How does a binder grip a surface made largely of greasy side chains and bare backbone? This site, on a reductase from Hypocreales (possibly just one domain of it), has a hydrophobic strand flanked by helices. Nonpolar groups there gain from being covered, while backbone groups need hydrogen-bond partners once water is displaced. The binder is a nanobody. All structures and binding effects here come from assessing computer-built interfaces, and none is measured.

Target sequence: MPRKSTTPSFSEKDIPDLKGYVIIVTGGNSGIGYETSFQLAKRGARVYIGGRSIKRVEDAIDQMNQAHGAKLDIRFLRLDLNDLK

Starting nanobody: QVQLVESGGGVVQPGRSLRLSCAASGSISSIIIMGWYRQAPGKQRELVASISSKSGSTNYADSVKGRFTISRDNSKNTMYLQMNSLKPEDTAVYYCYAQVEIRPTRPVLLIIGYWGQGTQVTVSS

The two are predicted to dock like this:
């Protein structure tokens, strides 16, 4: 089942052209973070999805690429959110 | 950097209404999205509704469309979830969530999620 948009709407008009940006999104493999990651990457940003599980993030990236129809510049970044504090 | 405090949970009969509130404090100008998640016993946490800070655009889970309304009062930095026609299936802990944008240096952005502590909603006869 493709992921339904249960996340907040980031309309493309709300997101400027982001070519040249590097963006780290915590929790970017599901929910609001997934939609944010997807929309930012569609605008040309290099997106790192921060998390603890490479498998879940890679599954999310595969899903985004399939939904987009082309490979987005999205990558896994191992993060522990407690280390960001 | 952002603190979120939920209120408004409780025990109600099916068909009744509740309004949840989430007060945000701290670096609130950096919030780009707010939303409500819920987690029922034995289930994964799921997104219920969300609202964009800039556009006010909203999204809803299919299971709550037409019954729940998310809104904001900018003067109080408070987000609401109006929950009408409540069903036993809506029983869960409801969590406020905010997504924050931080710009440490160009051209790098950080998009970080913050969570409230949760408020219990129980819909029971």
């Amino acid at each position: 089942m493709p992921r339904k948009s249960t996340t907040p709407s980031f309309s493309e008009k709300d997101i400027p052209d982001l070519k040249g940006y590097v963006i780290i999104v915590t929790g970017g493999n599901s929910g609001i973070g997934y939609e944010t990651s997807f929309q930012l990457a569609k605008r040309g940003a290099r997106v790192y999805i921060g998390g603890r599980s490479i498998k879940r993030v890679e599954d999310a990236i595969d899903q985004m690429n399939q939904a987009h129809g082309a490979k987005l510049d999205i990558r896994f970044l191992r993060l522990d959110l407690n280390d960001l504090k | 950097q952002v603190q979120l405090v939920e209120s408004g949970g409780g025990v109600v009969q099916p068909g009744r209404s509740l309004r949840l509130s989430c007060a945000a404090s701290g670096s609130i100008s950096s919030i780009i999205i707010m939303g409500w998640y819920r987690q029922a016993p034995g289930k994964q946490r799921e997104l219920v509704a969300s609202i964009s800070s800039k556009s006010g655009s909203t999204n809803y889970a299919d299971s709550v469309k037409g019954r729940f309304t998310i809104s904001r009062d900018n003067s109080k930095n408070t987000m609401y979830l109006q929950m009408n026609s409540l069903k036993p299936e809506d029983t869960a802990v409801y969590y406020c969530y905010a997504q924050v944008e931080i710009r440490p240096t160009r051209p790098v952005l950080l998009i970080i999620g913050y969570w409230g502590q949760g408020t219990q909603v129980t819909v029971s006869s």

Numbering runs sequentially along each chain, without an antibody scheme. At the start, the binder's CDR3 pairs backbone to backbone with target V22, I24 and T26, while binder I33, Y37, L47, S50 and Y97 surround target I32. Every swap is in the binder, and each step is compared with the incumbent, the best design so far.

Does I112S make this nanobody a weaker predicted binder?

Prediction: Yes, weaker. Position 112, in CDR3, only grazes target T26 with either side chain. Binder Q99 loses its hydrogen bond to target T36 and binder I111 its contact with target V25, despite new CDR2 contacts with target D14. A small polar residue may support this stretch less well than isoleucine.

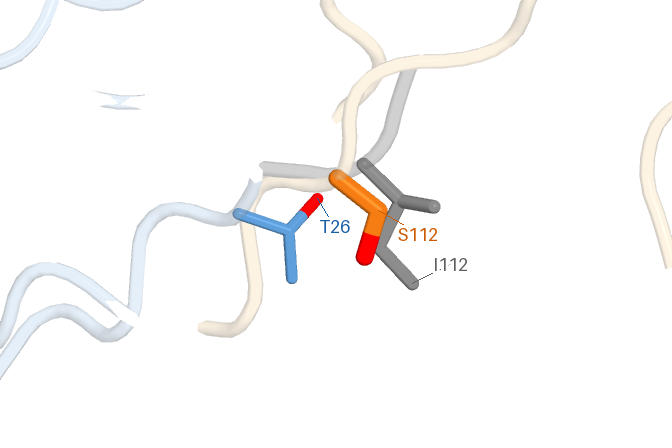
I112S beside target T26, with the old side chain gray, the new one orange and target residues blue. Only one of the repeated predictions is pictured each time, with dashes for its possible hydrogen bonds; only those that persist from model to model count as bonds in the text.

With I32K+S52Q+L109R, would the binder be expected to hold on more firmly?

Prediction: No, far less firmly, and no reliable pose emerges. Binder I32 has no lasting contact and S52 only brushes target S9, but L109 lies against target Y21 and I23. A charge on that greasy patch is a plausible cause, though the swaps are not separated.

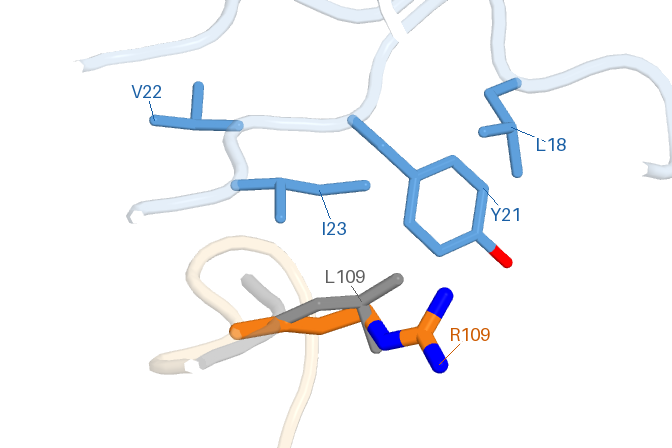
L109R with target L18, Y21, V22 and I23.

Imagine the incumbent with L109M+I111V. How would its computed affinity compare?

Prediction: Roughly unchanged, so the incumbent stays. Both CDR3 residues keep their backbone pairing. M109 retains target I23 but leaves Y21, V111 still meets target V25, and CDR2 gains contacts with target D14. The strand seems to tolerate some exchange among nonpolar side chains.

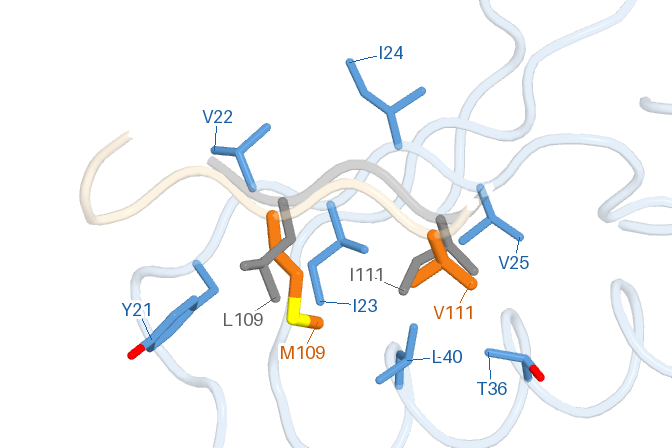
L109M+I111V with target Y21 through V25, T36 and L40.

Which way does S57A+V108A move predicted binding?

Prediction: Downward. Position 57, in CDR2, has no persistent contact before or after, and CDR3 position 108 stays at the fringe of target V22. The contacts do not explain the decline, although valine generally favors a strand shape more than alanine does.

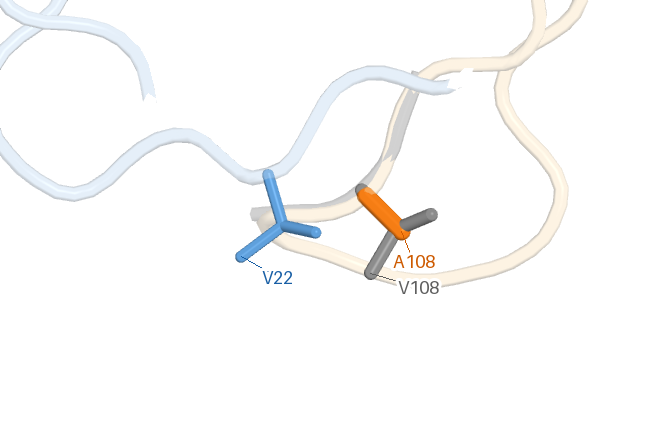
V108A next to target V22.

Does S52Q+Y97E reduce modelled binding?

Prediction: Yes, sharply, leaving no dependable pose. Binder S52 hardly reaches target S9, whereas Y97, at the base of CDR3, helps cover target I32. Trading that ring for a carboxylate could spoil the hydrophobic cluster, but S52Q, also present in an earlier poor result, cannot be cleared.

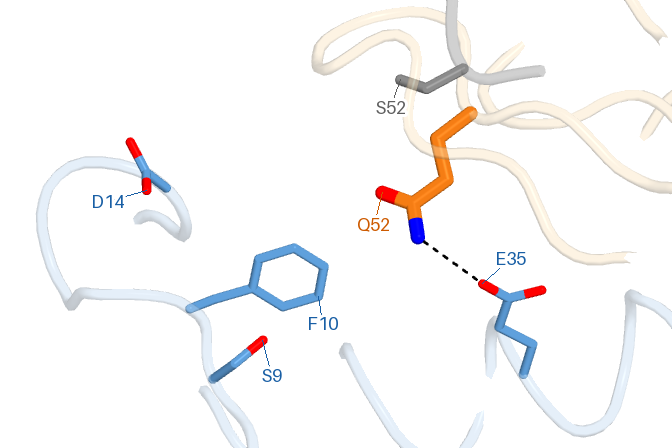
S52Q with target S9, F10, D14 and E35.

Is I32Y+R103M+G113K bad news for predicted binding?

Prediction: Yes, very bad, and the binder cannot be placed with confidence. In the incumbent, binder I32 and R103 have little or no contact, while the backbone of G113 hydrogen-bonds to target T26. Lysine may crowd that end of CDR3, though any of the swaps could contribute.

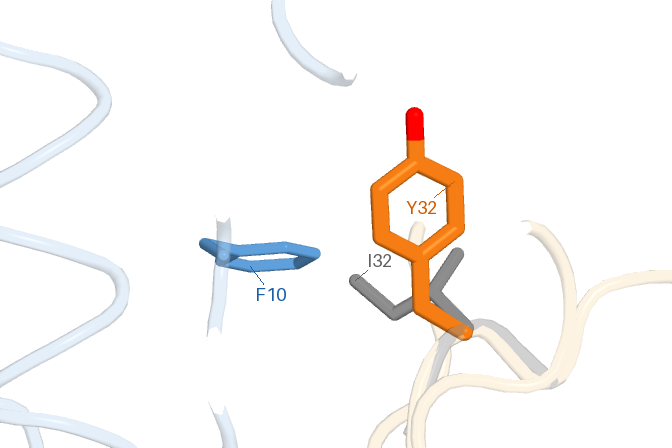
I32Y near target F10, with the variant laid onto the earlier design's pose.

Might P107R weaken the modelled interaction?

Prediction: No, it strengthens it, and the variant becomes the incumbent. CDR3 position 107 keeps its backbone bond to target V22 and gives up touching G20. Binder I111 loses a hydrogen bond to target T26 but reaches T36, while binder I112 settles against target T26 and binder Q1 meets target K85. Removing proline's rigid ring may let the strand seat better.

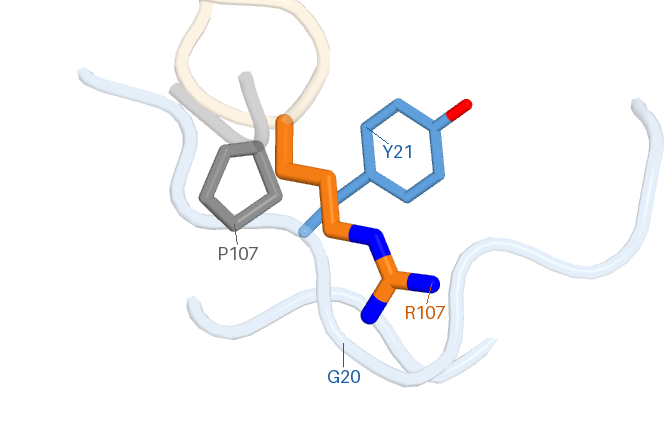
P107R beside target G20 and Y21.

Would Y97W+L110V give a firmer predicted grip?

Prediction: No, a much looser one. W97 still touches target I32, and V110 still touches target I24. Losses appear elsewhere, including binder Y37 against target G31 and binder I111 against target T36. A larger ring or a shorter strand side chain may disturb the fit, even though both remain hydrophobic.

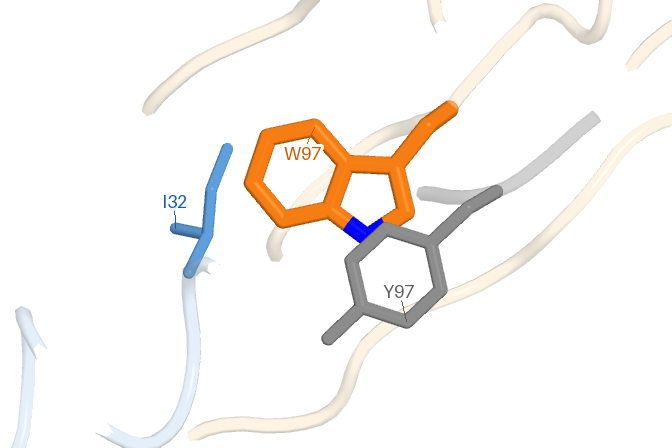
Y97W against target I32.

Suppose the only change is L109T. How does the expected affinity compare?

Prediction: Far lower. Threonine keeps the backbone bonds to target V22 and I24 and the contact with I23, but loses Y21, and the pose shifts. Methionine also lost Y21, with no overall penalty in its variant, so the likelier trouble is a short, polar side chain on a greasy patch.

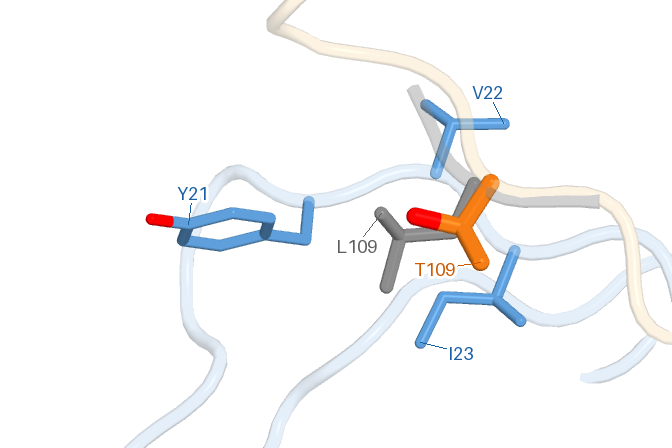
L109T with target Y21, V22 and I23.

In which direction does I33V+L109I take computed binding?

Prediction: Upward, and both swaps are carried forward. V33, in CDR1, still meets target I32, and I109 keeps target Y21, I23 and the backbone pairing. The pose shifts and sheds a few contacts, so the gain has no obvious source. Isoleucine does combine a strand-friendly branched shape with a wholly nonpolar surface, but neither swap is tested alone.

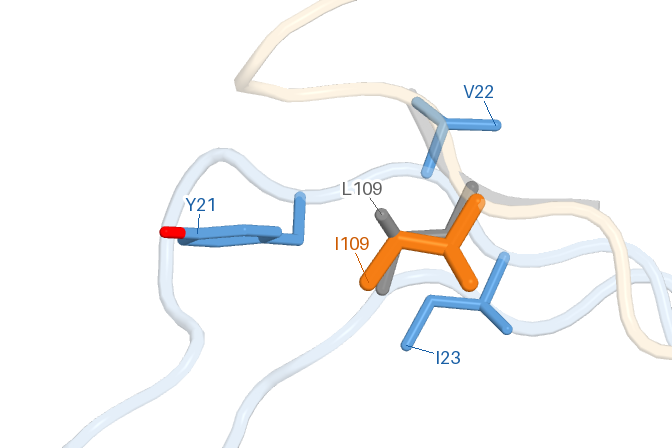
L109I with target Y21, V22 and I23.

Does R103P+P104L+I112L lower predicted binding?

Prediction: No, it raises it, giving a new incumbent. Neither P103 nor L104 holds a lasting contact, though they could reshape CDR3. L112 touches target L84 as well as T26. As the pose shifts, binder I111 regains its hydrogen bond to target T26 and leaves T36. The added nonpolar contact may help, but credit belongs to the set.

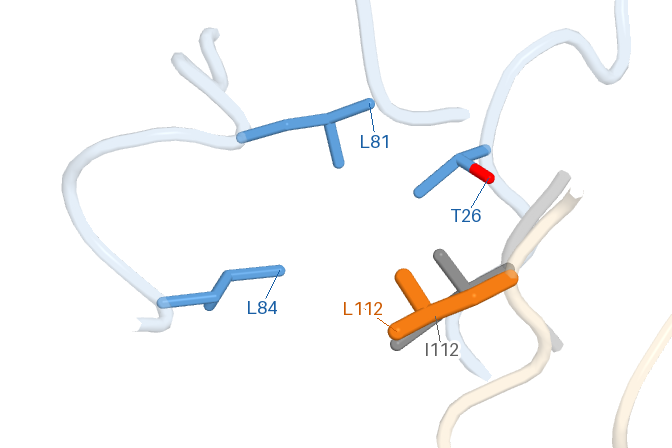
I112L with target T26, L81 and L84.

Does G35L+R107Y+I109P spell trouble for modelled binding?

Prediction: Yes, serious trouble, with no trustworthy pose. In the incumbent, I109 pairs with target V22 and I24, and proline lacks the backbone NH that such pairing uses. That is a likely cause, but leucine at 35 could crowd target I32, and tyrosine replaces an R107 that now rests on target Y21.

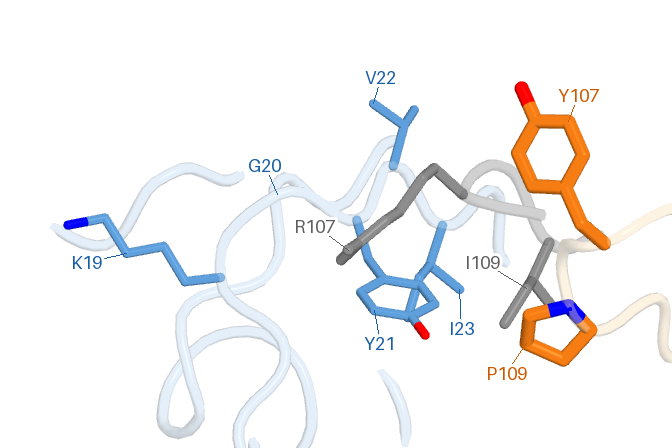
R107Y+I109P along target K19 through I23, with the variant laid onto the earlier design's pose.

Is S50L+R107Q+L112T expected to make a weaker binder?

Prediction: Yes, much weaker. L50, in CDR2, keeps touching target I32, but binder V33 no longer does. Q107 leaves target Y21, and T112 hydrogen-bonds to target T26 while losing L84. The pose shifts, and binder I111 and G113 each lose a hydrogen bond to target T26. The new polar contact apparently cannot offset the combined losses.

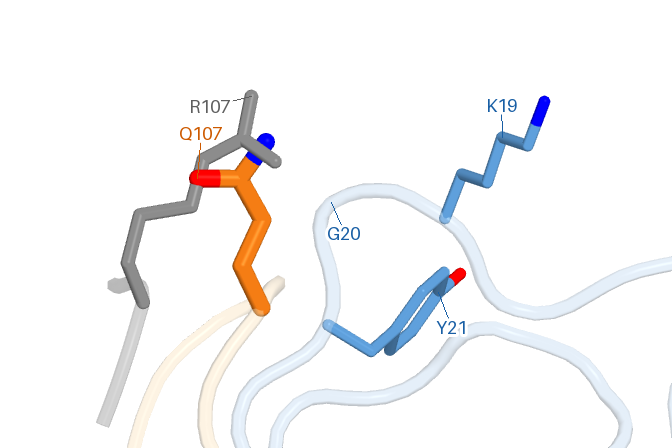
R107Q with target K19, G20 and Y21.

Would R107H+G113Q tighten the computed hold?

Prediction: No, it loosens it greatly, and the binder adopts a different pose. H107 pairs with target T26 instead of V22, while Q113 loses glycine's bond to target T26 and finds no stable partner. The strand pairing is rearranged, and either swap could be responsible.

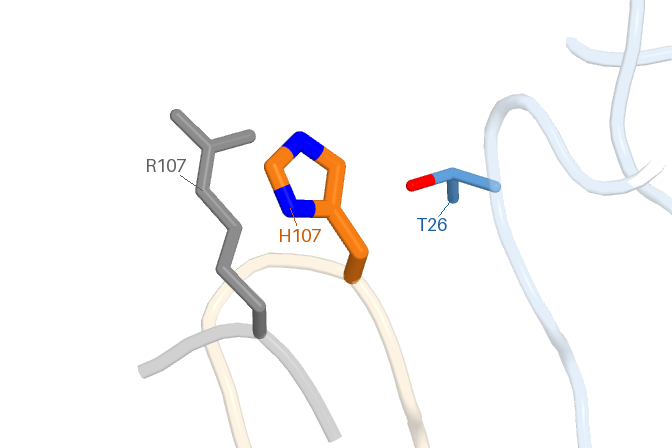
R107H near target T26, with the old binder laid onto the new pose.

Picture the incumbent with V33M alone. Where does its predicted affinity stand?

Prediction: About level, so V33 stays. The longer methionine keeps target I32 and also reaches F10, while binder G113 loses its hydrogen bond to target T26. Gain and loss may cancel, and position 33 appears to accept nonpolar side chains of different lengths.

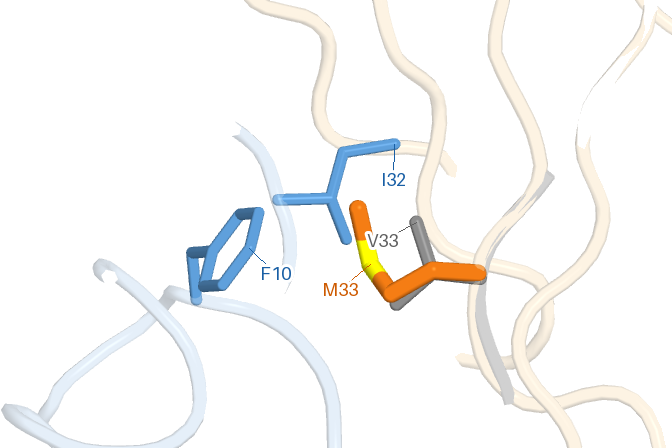
V33M with target F10 and I32.

Which way does modelled binding go with S55I+L112Y?

Prediction: Neither way, and the incumbent remains. In CDR2, position 55 trades a hydrogen bond with target D14 for contact with target K13. Y112 keeps target T26 but not L84, and binder G113 loses its bond to target T26. Unless the swaps offset each other, neither the D14 bond nor the L84 contact seems essential.

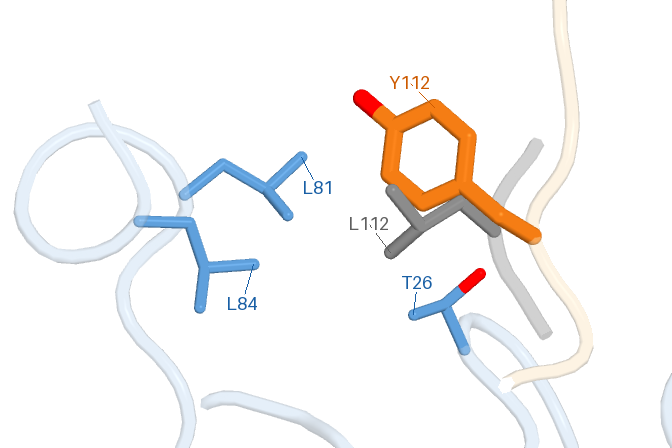
L112Y with target T26, L81 and L84.

Does G35D+L110V+I111V cut predicted binding?

Prediction: Yes, steeply, and no convincing pose is found. Aspartate puts a charge beside target I32, while the valines shorten side chains that cover target I24 (from 110) and target I23 and V25 (from 111). I111V was tolerated in an earlier pair, which casts more suspicion on the others without settling the matter.

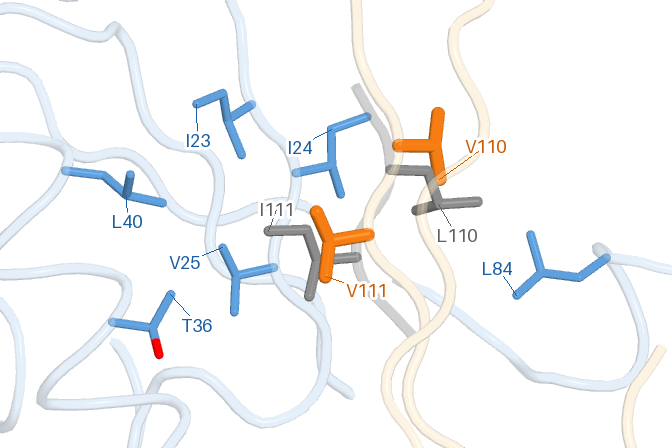
L110V+I111V with target I23, I24, V25, T36, L40 and L84.

Is L112K unwelcome news for computed binding?

Prediction: Yes, binding suffers badly. Lysine loses target L84 and only skims T26, and binder I111 loses a hydrogen bond to target T26 while gaining contact with T36. Together with the serine result, this suggests that position 112 needs an uncharged side chain with a substantial nonpolar surface.

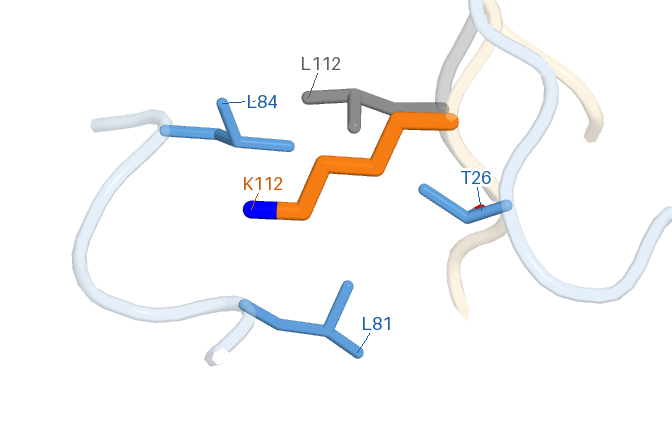
L112K with target T26, L81 and L84.

The best design overall carries I33V+R103P+P104L+P107R+L109I+I112L. It is predicted to bind far better than the starting nanobody, and its modelled interface is a confident one.

Final sequence: QVQLVESGGGVVQPGRSLRLSCAASGSISSIIVMGWYRQAPGKQRELVASISSKSGSTNYADSVKGRFTISRDNSKNTMYLQMNSLKPEDTAVYYCYAQVEIPLTRRVILILGYWGQGTQVTVSS

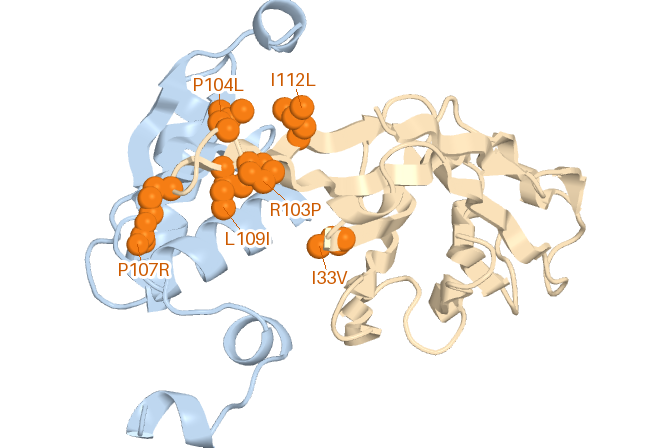
The whole final complex, with the target pale blue, the binder pale orange and side chains that differ from the start as orange spheres.

So what does this target want from a binder? The predictions favor a CDR3 strand whose residues 107, 109 and 111 pair with the backbone of target V22, I24 and T26, with G113 adding a bond to target T26. Its side chains should be largely nonpolar: isoleucine or leucine at 109 over target Y21 and I23, leucine at 110 over target I24, isoleucine at 111 over target I23 and V25, and leucine at 112 against target T26 and L84. At 107, arginine is favored over proline.

The second anchor is target I32, enclosed by binder V33, Y37, L47, S50 and Y97, with binder Q99 hydrogen-bonding to target T36 nearby. Binder positions 33 and 55 look comparatively forgiving.

The clearest things to avoid, each tested alone, are threonine at 109 and serine or lysine at 112. Proline at 109, valine at 110, glutamine at 52 and replacements for G35, Y97, R107 or G113 appear only in combinations with poor predicted binding, so they call for caution without being individually to blame.